Antibody substitutions against a HotDog ACOT-type domain

The surface this antibody Fv covers lies on a HotDog ACOT-type domain-containing protein from Lactobacillaceae. It spans largely hydrophobic strands, part of a helix, and loops bearing both basic and acidic side chains.

Target sequence: MAFYQEKTGEFYVEANQLNHLNILHGGELFKHCDAAIGLLASRYAGSRVLTVAVKAFNFRKIALVGELICFNVTLLSTSKKTMTFYAEITARTFEGDSRVIGEAVFVFVAVNHDLETIKIKPFKPTDDGQIDYIHKIQNHFHLN

Starting binder: VH: QVQLQQSGAELVKPGASVKLSCKASGYTFTDFYIYWVKQRPGQGLEWIGEIDAEDGDTNFNEKFKSKATLTVDKSSSTAYMQLSSLTSEDSAVYYCTRGLVMSYWGQGTLVTVSA VL: DIQMTQSPASLSVSVGETVTITCRASENIFKILAWYQQKQGKSPQLLVYAASYLFDGVPSRFSGSGSGTQYSLKINSLQSEDFGSYYCQHYKNFRYTFGGGTKLEIK

The predicted pose of the binder on its target:
């Protein structure tokens, strides 16, 4: 696959997910972000996965009750046992207007049913547009 | 079933070296990492390092980088840890384990460093 | 390195009581945390991973919780087989640090 990316894990902001300022709680966003990235990671690995690092988690703009949170998740790189993902996080209003509210970089490992690390196939992007997109993100977050 | 069988207790003198073994069975040895953990009597646990059974790549706790040497013998499905320049602080039970969250453990090897 | 501070160091309790053990990390570990039980003379055994998920076969009277730098293991209605030592451990960034342990003794 030349580009491993998916919009996944979307959720609707509900009143019980707000902080004391009536905006989406950062902890709720983190929980959903981890789950959303984990879905793509588990499909790439063909196994269960565990989060082993959070290189970035930036919740930069507020989200309100009634907005839809979406994650656009991109596989950046692999090692023998790890997968590094980027998530662009957007909020969409009832009117359909979308804005970026944050971004994240997470590292997962593939595990068997006993939670032991298993090795994964290398990710080898070949499309120049994909490679440029991945390199821009890696440079921004200092991941190389 | 996965088994990690460790070598027997060692009584050694200060300044000597000792080589501990961990024989794996019940799985494909080269598919997994082997981790090593130290436990001093009545005290907690310390991670020493890990080794990839396939290619011998290692990752160490810096505290143990000059103390421990990790190797594998793929033909016997055995991991080894050599401890050098032993002192009384090295007297402990040493475990080998498999897995990131250490779900399978060997039975431990007691090392006693005594003059 | 991330330091893990575990409390209390020991506890004397009776069967049937509820016990809470705490673990504080020196920085945010994002729920990248496990709990282990070690019975006297035995190897440690995994109880909880990812802060709150029970490993297969672990009784439901055990529960893990927490986020950020603060984590807890709770044992409801303590059983006689639960006595032993308990350790938290982070596994963030391929580094592994254990807490100092909590010894759980029968009163």
């Amino acid at each position: 696959m030349a580009f491993y990316q998916e919009k996944t894990g979307e959720f609707y902001v509900e009143a019980n997910q707000l902080n004391h300022l009536n905006i989406l709680h950062g902890g709720e966003l983190f929980k959903h972000c981890d789950a959303a990235i984990g879905l793509l990671a588990s499909r790439y690995a063909g196994s269960r996965v565990l989060t082993v690092a959070v290189k970035a988690f930036n919740f930069r703009k507020i989200a309100l009750v009634g907005e839809l949170i979406c994650f656009n998740v991109t596989l950046l790189s692999t090692s023998k046992k790890t997968m590094t993902f980027y998530a662009e996080i957007t909020a969409r209003t009832f009117e359909g207007d979308s804005r970026v509210i944050g971004e994240a970089v997470f590292v997962f490992v593939a595990v068997n049913h006993d939670l032991e690390t298993i090795k994964i196939k290398p990710f080898k992007p070949t499309d120049d547009g994909q490679i440029d997109y991945i390199h821009k993100i890696q440079n921004h977050f200092h991941l190389n | 079933q996965v088994q990690l069988q460790q070598s027997g207790a060692e009584l050694v003198k200060p300044g000597a070296s000792v080589k501990l073994s961990c024989k794996a069975s019940g799985y494909t040895f080269t598919d997994f990492y082997i981790y090593w953990v130290k436990q001093r009597p009545g005290q907690g646990l310390e991670w020493i390092g890990e080794i990839d059974a396939e290619d011998g790549d290692t990752n160490f706790n810096e505290k143990f980088k000059s103390k421990a040497t990790l190797t594998v013998d793929k033909s016997s499905s055995t991991a080894y840890m050599q401890l050098s320049s032993l002192t009384s602080e090295d007297s402990a039970v040493y475990y080998c384990t498999r897995g990131l969250v250490m779900s399978y453990w060997g039975q431990g090897t007691l090392v006693t460093v005594s003059a | 390195d991330i330091q893990m501070t575990q409390s209390p160091a020991s506890l004397s309790v009776s069967v049937g009581e509820t016990v809470t053990i705490t673990c504080r990390a020196s920085e945010n570990i994002f729920k990248i945390l496990a709990w282990y039980q070690q019975k006297q003379g035995k190897s440690p055994q995994l109880l909880v991973y990812a802060a709150s998920y029970l490993f297969d076969g672990v009784p439901s009277r055990f529960s893990g919780s927490g986020s950020g730098t603060q984590y807890s293991l709770k044992i409801n209605s303590l059983q006689s087989e639960d006595f032993g030592s308990y350790y938290c451990q982070h596994y963030k960034n391929f580094r592994y640090t254990f807490g100092g342990g909590t010894k759980l003794e029968i009163k």

Binder residues are marked heavy or light, and all others belong to the target. Numbering runs sequentially along each chain, with no antibody scheme. All structures and binding effects here come from computation rather than measurement. Each round is compared with the parent, the best design so far.

1. Q: Hypothetically, would heavy leucine 100 to arginine make binding worse or better? A: Far worse, by prediction. Both side chains lie against Val52, but the hydrogen bond from light Asn93 to Lys55 disappears. A long, charged side chain probably fits poorly beside this hydrophobic strand. The starting design remains the parent.

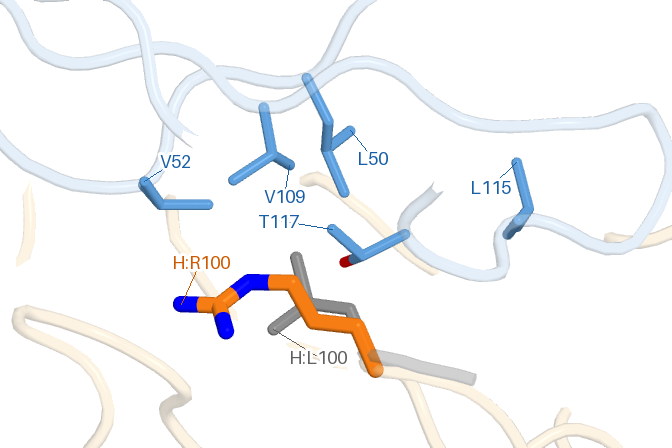
Heavy leucine 100 to arginine, with the old side chain gray, the new one orange, and target Leu50, Val52, Val109, Leu115 and Thr117 blue. In every panel, a dashed line is a polar contact in that particular model; the discussion ignores those that don't recur across predictions.

2. Q: If heavy tyrosine 33 to asparagine goes in, is the complex more or less stable? A: About equally stable in the model. A ring resting on Lys81 gives way to a hydrogen bond with it, and heavy Leu100 reaches Thr117. Losses may offset this: heavy Asp52 lets go of Lys119, light Asn93 of Lys55, and light Phe94 of Lys81. The parent stays.

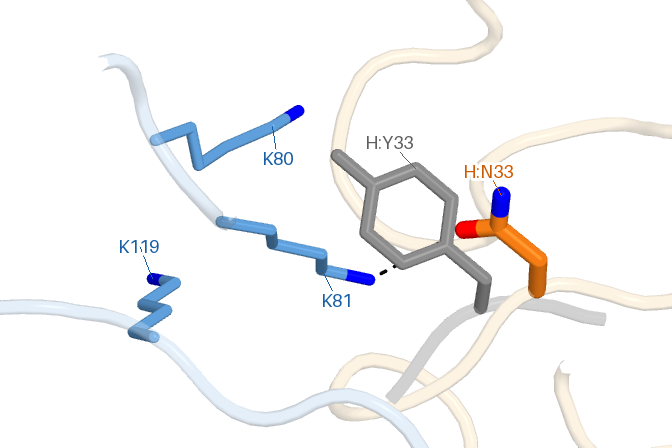
Heavy tyrosine 33 to asparagine, with target Lys80, Lys81 and Lys119.

3. Q: Compared with the parent, does heavy phenylalanine 32 to tyrosine improve binding? A: No, predicted binding is on a par. The new residue keeps its contact with Glu116, touches Ile118 and hydrogen-bonds to Asn112, while light Phe94 leaves Val109. The added contacts bring no clear advantage, and the substitution is not kept.

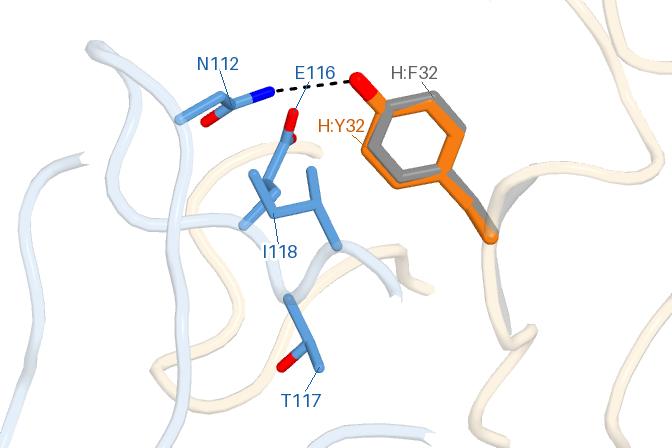
Heavy phenylalanine 32 to tyrosine, with target Asn112, Glu116 and Ile118.

4. Q: Is light phenylalanine 30 to leucine likely to hurt the interaction? A: Yes, it is predicted to hurt greatly. Both residues meet target Phe30 and Val54, so the contacts alone do not explain the drop. A broad aromatic ring may cover this patch better than a branched chain. The parent stands.

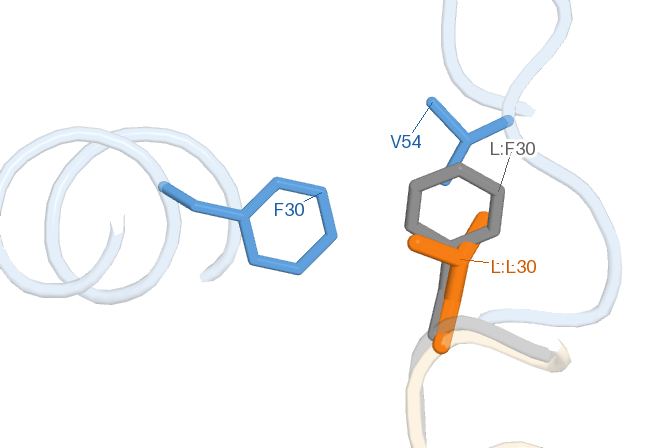
Light phenylalanine 30 to leucine, with target Phe30 and Val54.

5. Q: Is a variant with light isoleucine 32 to methionine and light phenylalanine 94 to aspartate at least as good as the parent? A: No, it is predicted to fall far short. In the parent, light Ile32 covers Thr51, Val52 and Ala53, and light Phe94 nestles among Val52, Lys81, Thr82 and Val109. The variant cannot be placed reliably on the target. Charge in a mostly nonpolar site is a plausible cause, but either substitution could be responsible. Both are dropped.

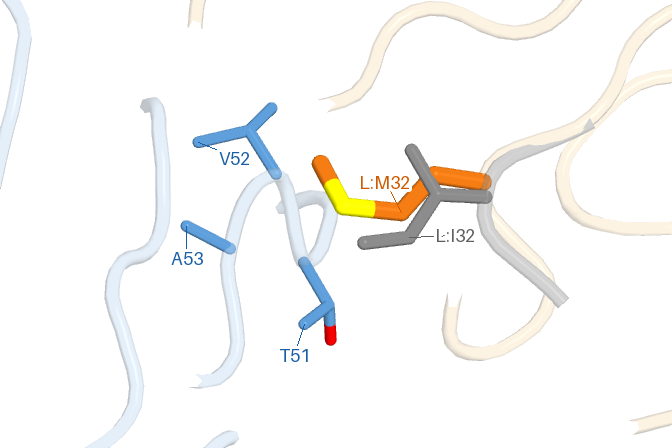
Light isoleucine 32 to methionine, laid onto the parent's pose, with target Thr51, Val52 and Ala53.

6. Q: Would light phenylalanine 94 to threonine make binding worse or better? A: Neither, by prediction. Threonine keeps Val52 but gives up Lys81, Thr82 and Val109. Heavy Leu100 now meets Leu50 and Val109, perhaps compensating for the missing ring. The parent is unchanged.

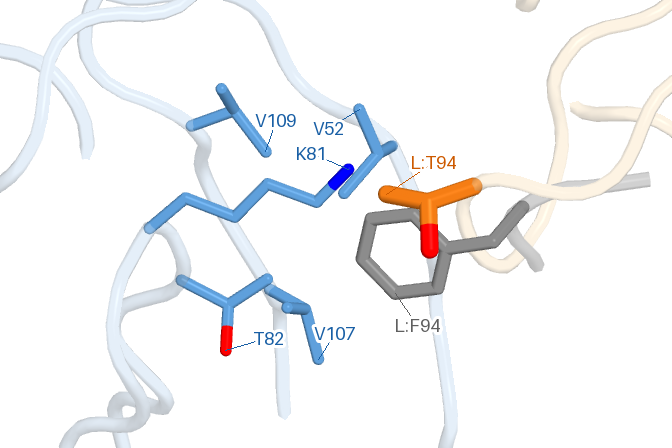
Light phenylalanine 94 to threonine, with target Val52, Lys81, Thr82 and Val109.

7. Q: If light tyrosine 49 to arginine goes in, is the complex more or less stable? A: Far less stable, as computed. This framework tyrosine hydrogen-bonds to Arg48 and rests against Leu50 and Leu115. The variant's placement is uncertain, but arginine would plausibly repel Arg48 and suit the leucines poorly. Tyrosine stays.

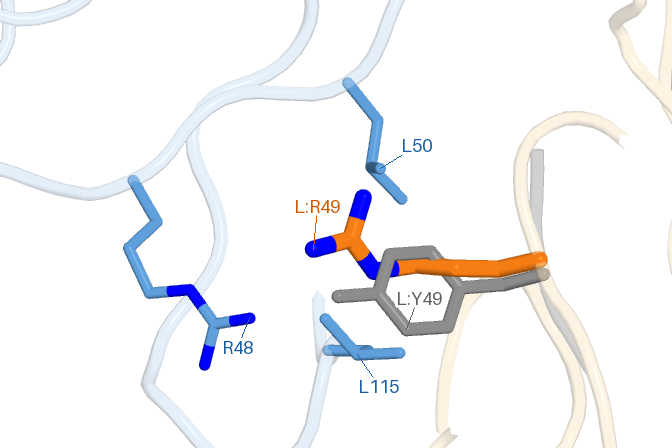
Light tyrosine 49 to arginine, with target Arg48, Leu50 and Leu115.

8. Q: Does heavy phenylalanine 32 to glycine, together with heavy tyrosine 33 to arginine, improve on the parent? A: Yes, predicted binding improves. Glycine gives up the ring's contact with Glu116, and arginine puts a like charge near Lys81, so neither looks helpful locally. However, heavy Gly99 gains a backbone hydrogen bond to Glu116, heavy Glu54 pairs with Lys80, and heavy Leu100 meets Leu50. These gains may outweigh heavy Asp52 losing Lys119 and heavy Tyr104 losing Glu116. This round cannot separate the substitutions, and both enter the new parent.

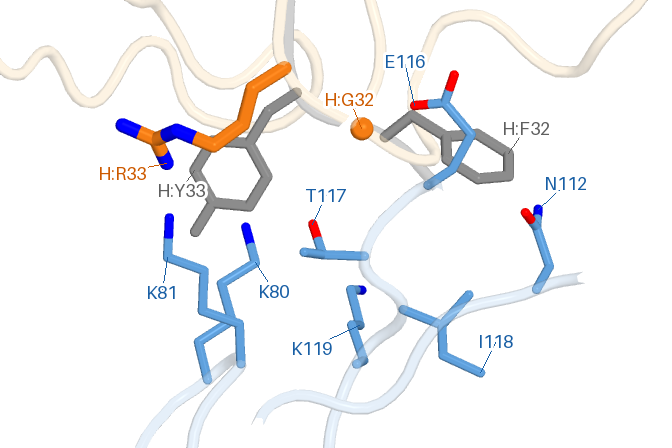
Heavy phenylalanine 32 to glycine and heavy tyrosine 33 to arginine, with target Lys80, Lys81, Glu116 and Lys119.

9. Q: Are heavy aspartate 31 to tyrosine and heavy aspartate 52 to proline likely to hurt the interaction? A: Yes, they are expected to weaken it. Heavy position 31 only grazes the target before and after. Proline removes the salt bridge from heavy position 52 to Lys80, heavy Glu54 also loses Lys80, and light Tyr91 leaves Val52. Poorer charge pairing may contribute. Neither substitution is kept.

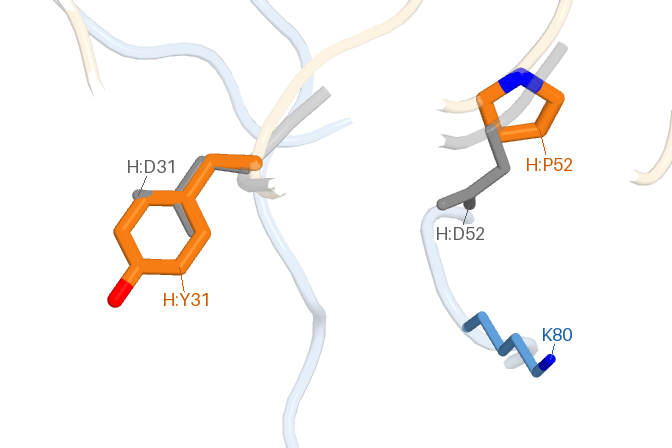
Heavy aspartate 31 to tyrosine and heavy aspartate 52 to proline, with target Lys80.

10. Q: Does a variant with heavy aspartate 55 to glutamate and heavy glycine 99 to phenylalanine at least match the parent? A: No, its computed binding falls far short. Glutamate preserves the salt bridge to Lys80. Phenylalanine lies against Leu115 and Glu116, but glycine's backbone hydrogen bond to Glu116 is gone. Heavy Leu100 loses Leu50 and its backbone pairing with Leu115, and light Asn93 loses Lys55. The added bulk may distort CDR-H3, though it is not tested alone. The parent stays.

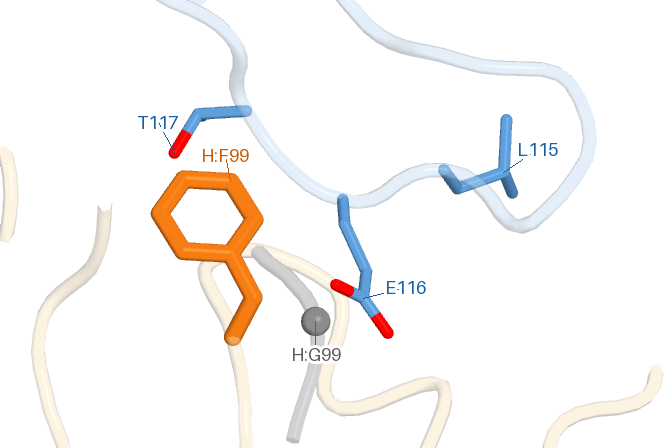
Heavy glycine 99 to phenylalanine, with target Leu115, Glu116 and Thr117.

11. Q: Hypothetically, would heavy arginine 33 to asparagine make binding worse or better? A: Better, by prediction. The like charge beside Lys81 gives way to a hydrogen bond, and the residue's backbone bonds to Glu116. Heavy Tyr35 also touches and hydrogen-bonds to Glu116, while heavy Asp57 replaces heavy Glu54 at Lys80. Heavy Arg98 loses its salt bridge to Glu116, and heavy Leu100 leaves Leu50. Relieved repulsion and new hydrogen bonds probably outweigh those losses. This variant becomes the parent.

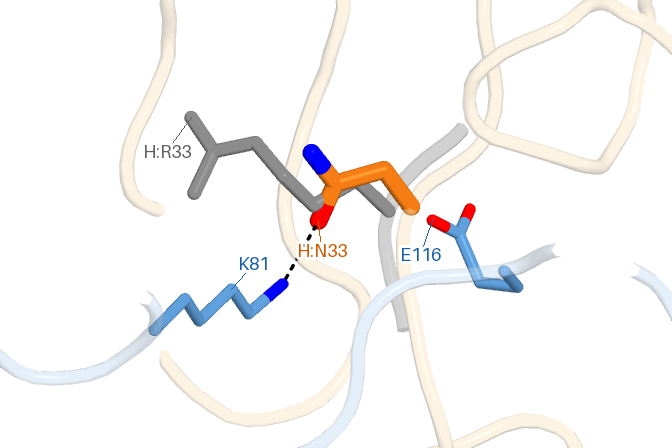
Heavy arginine 33 to asparagine, with target Lys81 and Glu116.

12. Q: If heavy arginine 98 to threonine and light tyrosine 49 to histidine go in, is the complex more or less stable? A: Far less stable in the model. Threonine hydrogen-bonds to Glu116 but forfeits arginine's salt bridge to Asp114, and heavy Asn33 and heavy Tyr35 release Glu116. Histidine retains Leu115 but loses Arg48 and Leu50. New contacts, including heavy Tyr27 against Glu116, apparently cannot compensate. Either substitution may be to blame, and both are dropped.

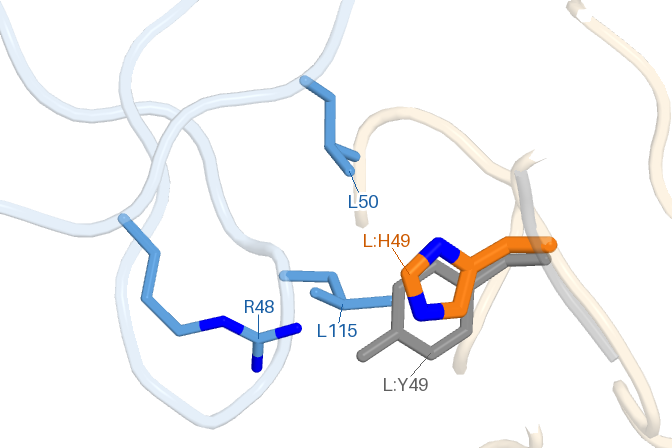
Light tyrosine 49 to histidine, with target Arg48, Leu50 and Leu115.

13. Q: Compared with the parent, does light phenylalanine 30 to tyrosine improve binding? A: No, modelled binding is about the same. The ring still meets target Phe30 and Val54. Taken with round 4, this suggests that the aromatic ring matters and the hydroxyl adds little. Phenylalanine stays.

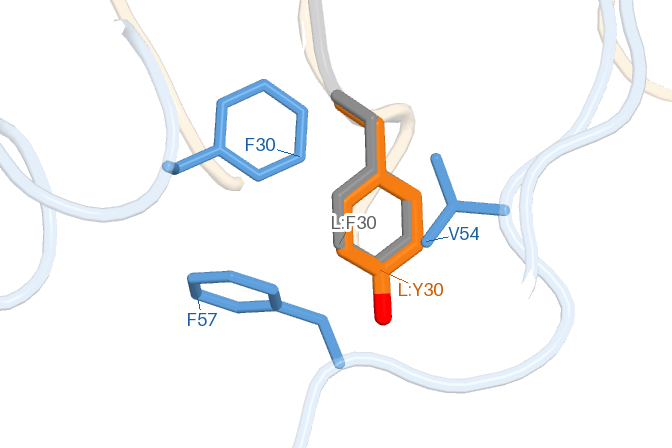
Light phenylalanine 30 to tyrosine, with target Phe30, Val54 and Phe57.

14. Q: Are heavy tyrosine 35 to arginine and heavy serine 103 to phenylalanine likely to hurt the interaction? A: Yes, predicted binding declines. Arginine trades tyrosine's hydrogen bond and close fit with Glu116 for a salt bridge. Phenylalanine merely brushes Asp114, whose backbone serine holds by a hydrogen bond. Either loss could matter, and neither substitution is kept.

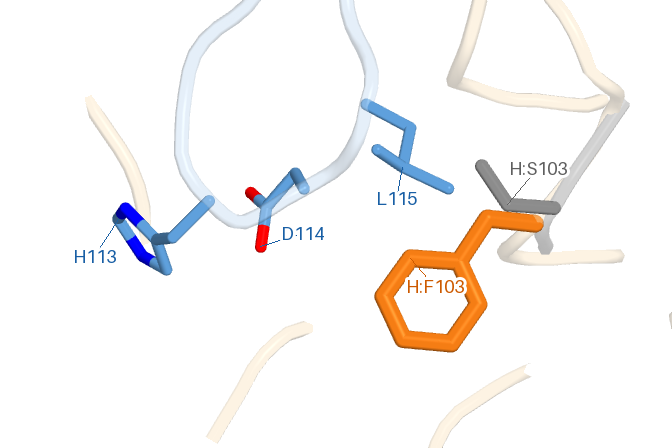
Heavy serine 103 to phenylalanine, with target His113, Asp114 and Leu115.

The best design overall comes from round 11: VH: QVQLQQSGAELVKPGASVKLSCKASGYTFTDGNIYWVKQRPGQGLEWIGEIDAEDGDTNFNEKFKSKATLTVDKSSSTAYMQLSSLTSEDSAVYYCTRGLVMSYWGQGTLVTVSA VL: DIQMTQSPASLSVSVGETVTITCRASENIFKILAWYQQKQGKSPQLLVYAASYLFDGVPSRFSGSGSGTQYSLKINSLQSEDFGSYYCQHYKNFRYTFGGGTKLEIK

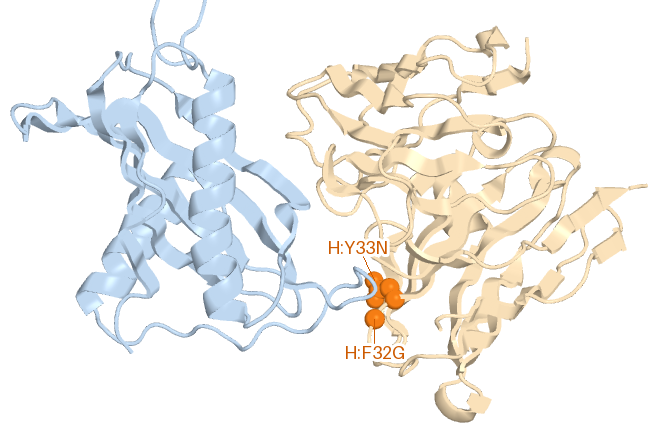
The whole final complex, with the target pale blue, the binder pale orange, and the changes at heavy positions 32 and 33 as orange spheres.

This design carries heavy phenylalanine 32 to glycine and heavy tyrosine 33 to asparagine. It is predicted to bind far better than the start, with a confidently modelled interface. Because the asparagine alone changes little in round 2, the glycine appears important alongside it, perhaps by letting CDR-H1 settle around Glu116.

On the heavy side, the predictions favor a binder that complements the target's charged loops. Acidic residues at heavy 52, 54, 55 and 57 face Lys80, Lys81 and Lys119, while neutral heavy Asn33, next to heavy Gly32, meets Lys81. Heavy Tyr35, heavy Arg98 and heavy Ser103 hold the stretch from Asp114 to Glu116, aided by backbone hydrogen bonds from heavy Gly99 and heavy Leu100.

On the light side, they favor uncharged cover for the hydrophobic strands: an aromatic ring at light 30, tyrosine at light 49, and phenylalanine or threonine at light 94, with light Ile32 retained. They disfavor arginine at heavy 100 or light 49, and leucine at light 30. Bulk at heavy 99 or 103, charge at light 94, and removal of the salt bridges at heavy 52 or 98 also look risky, though that evidence comes only from paired substitutions.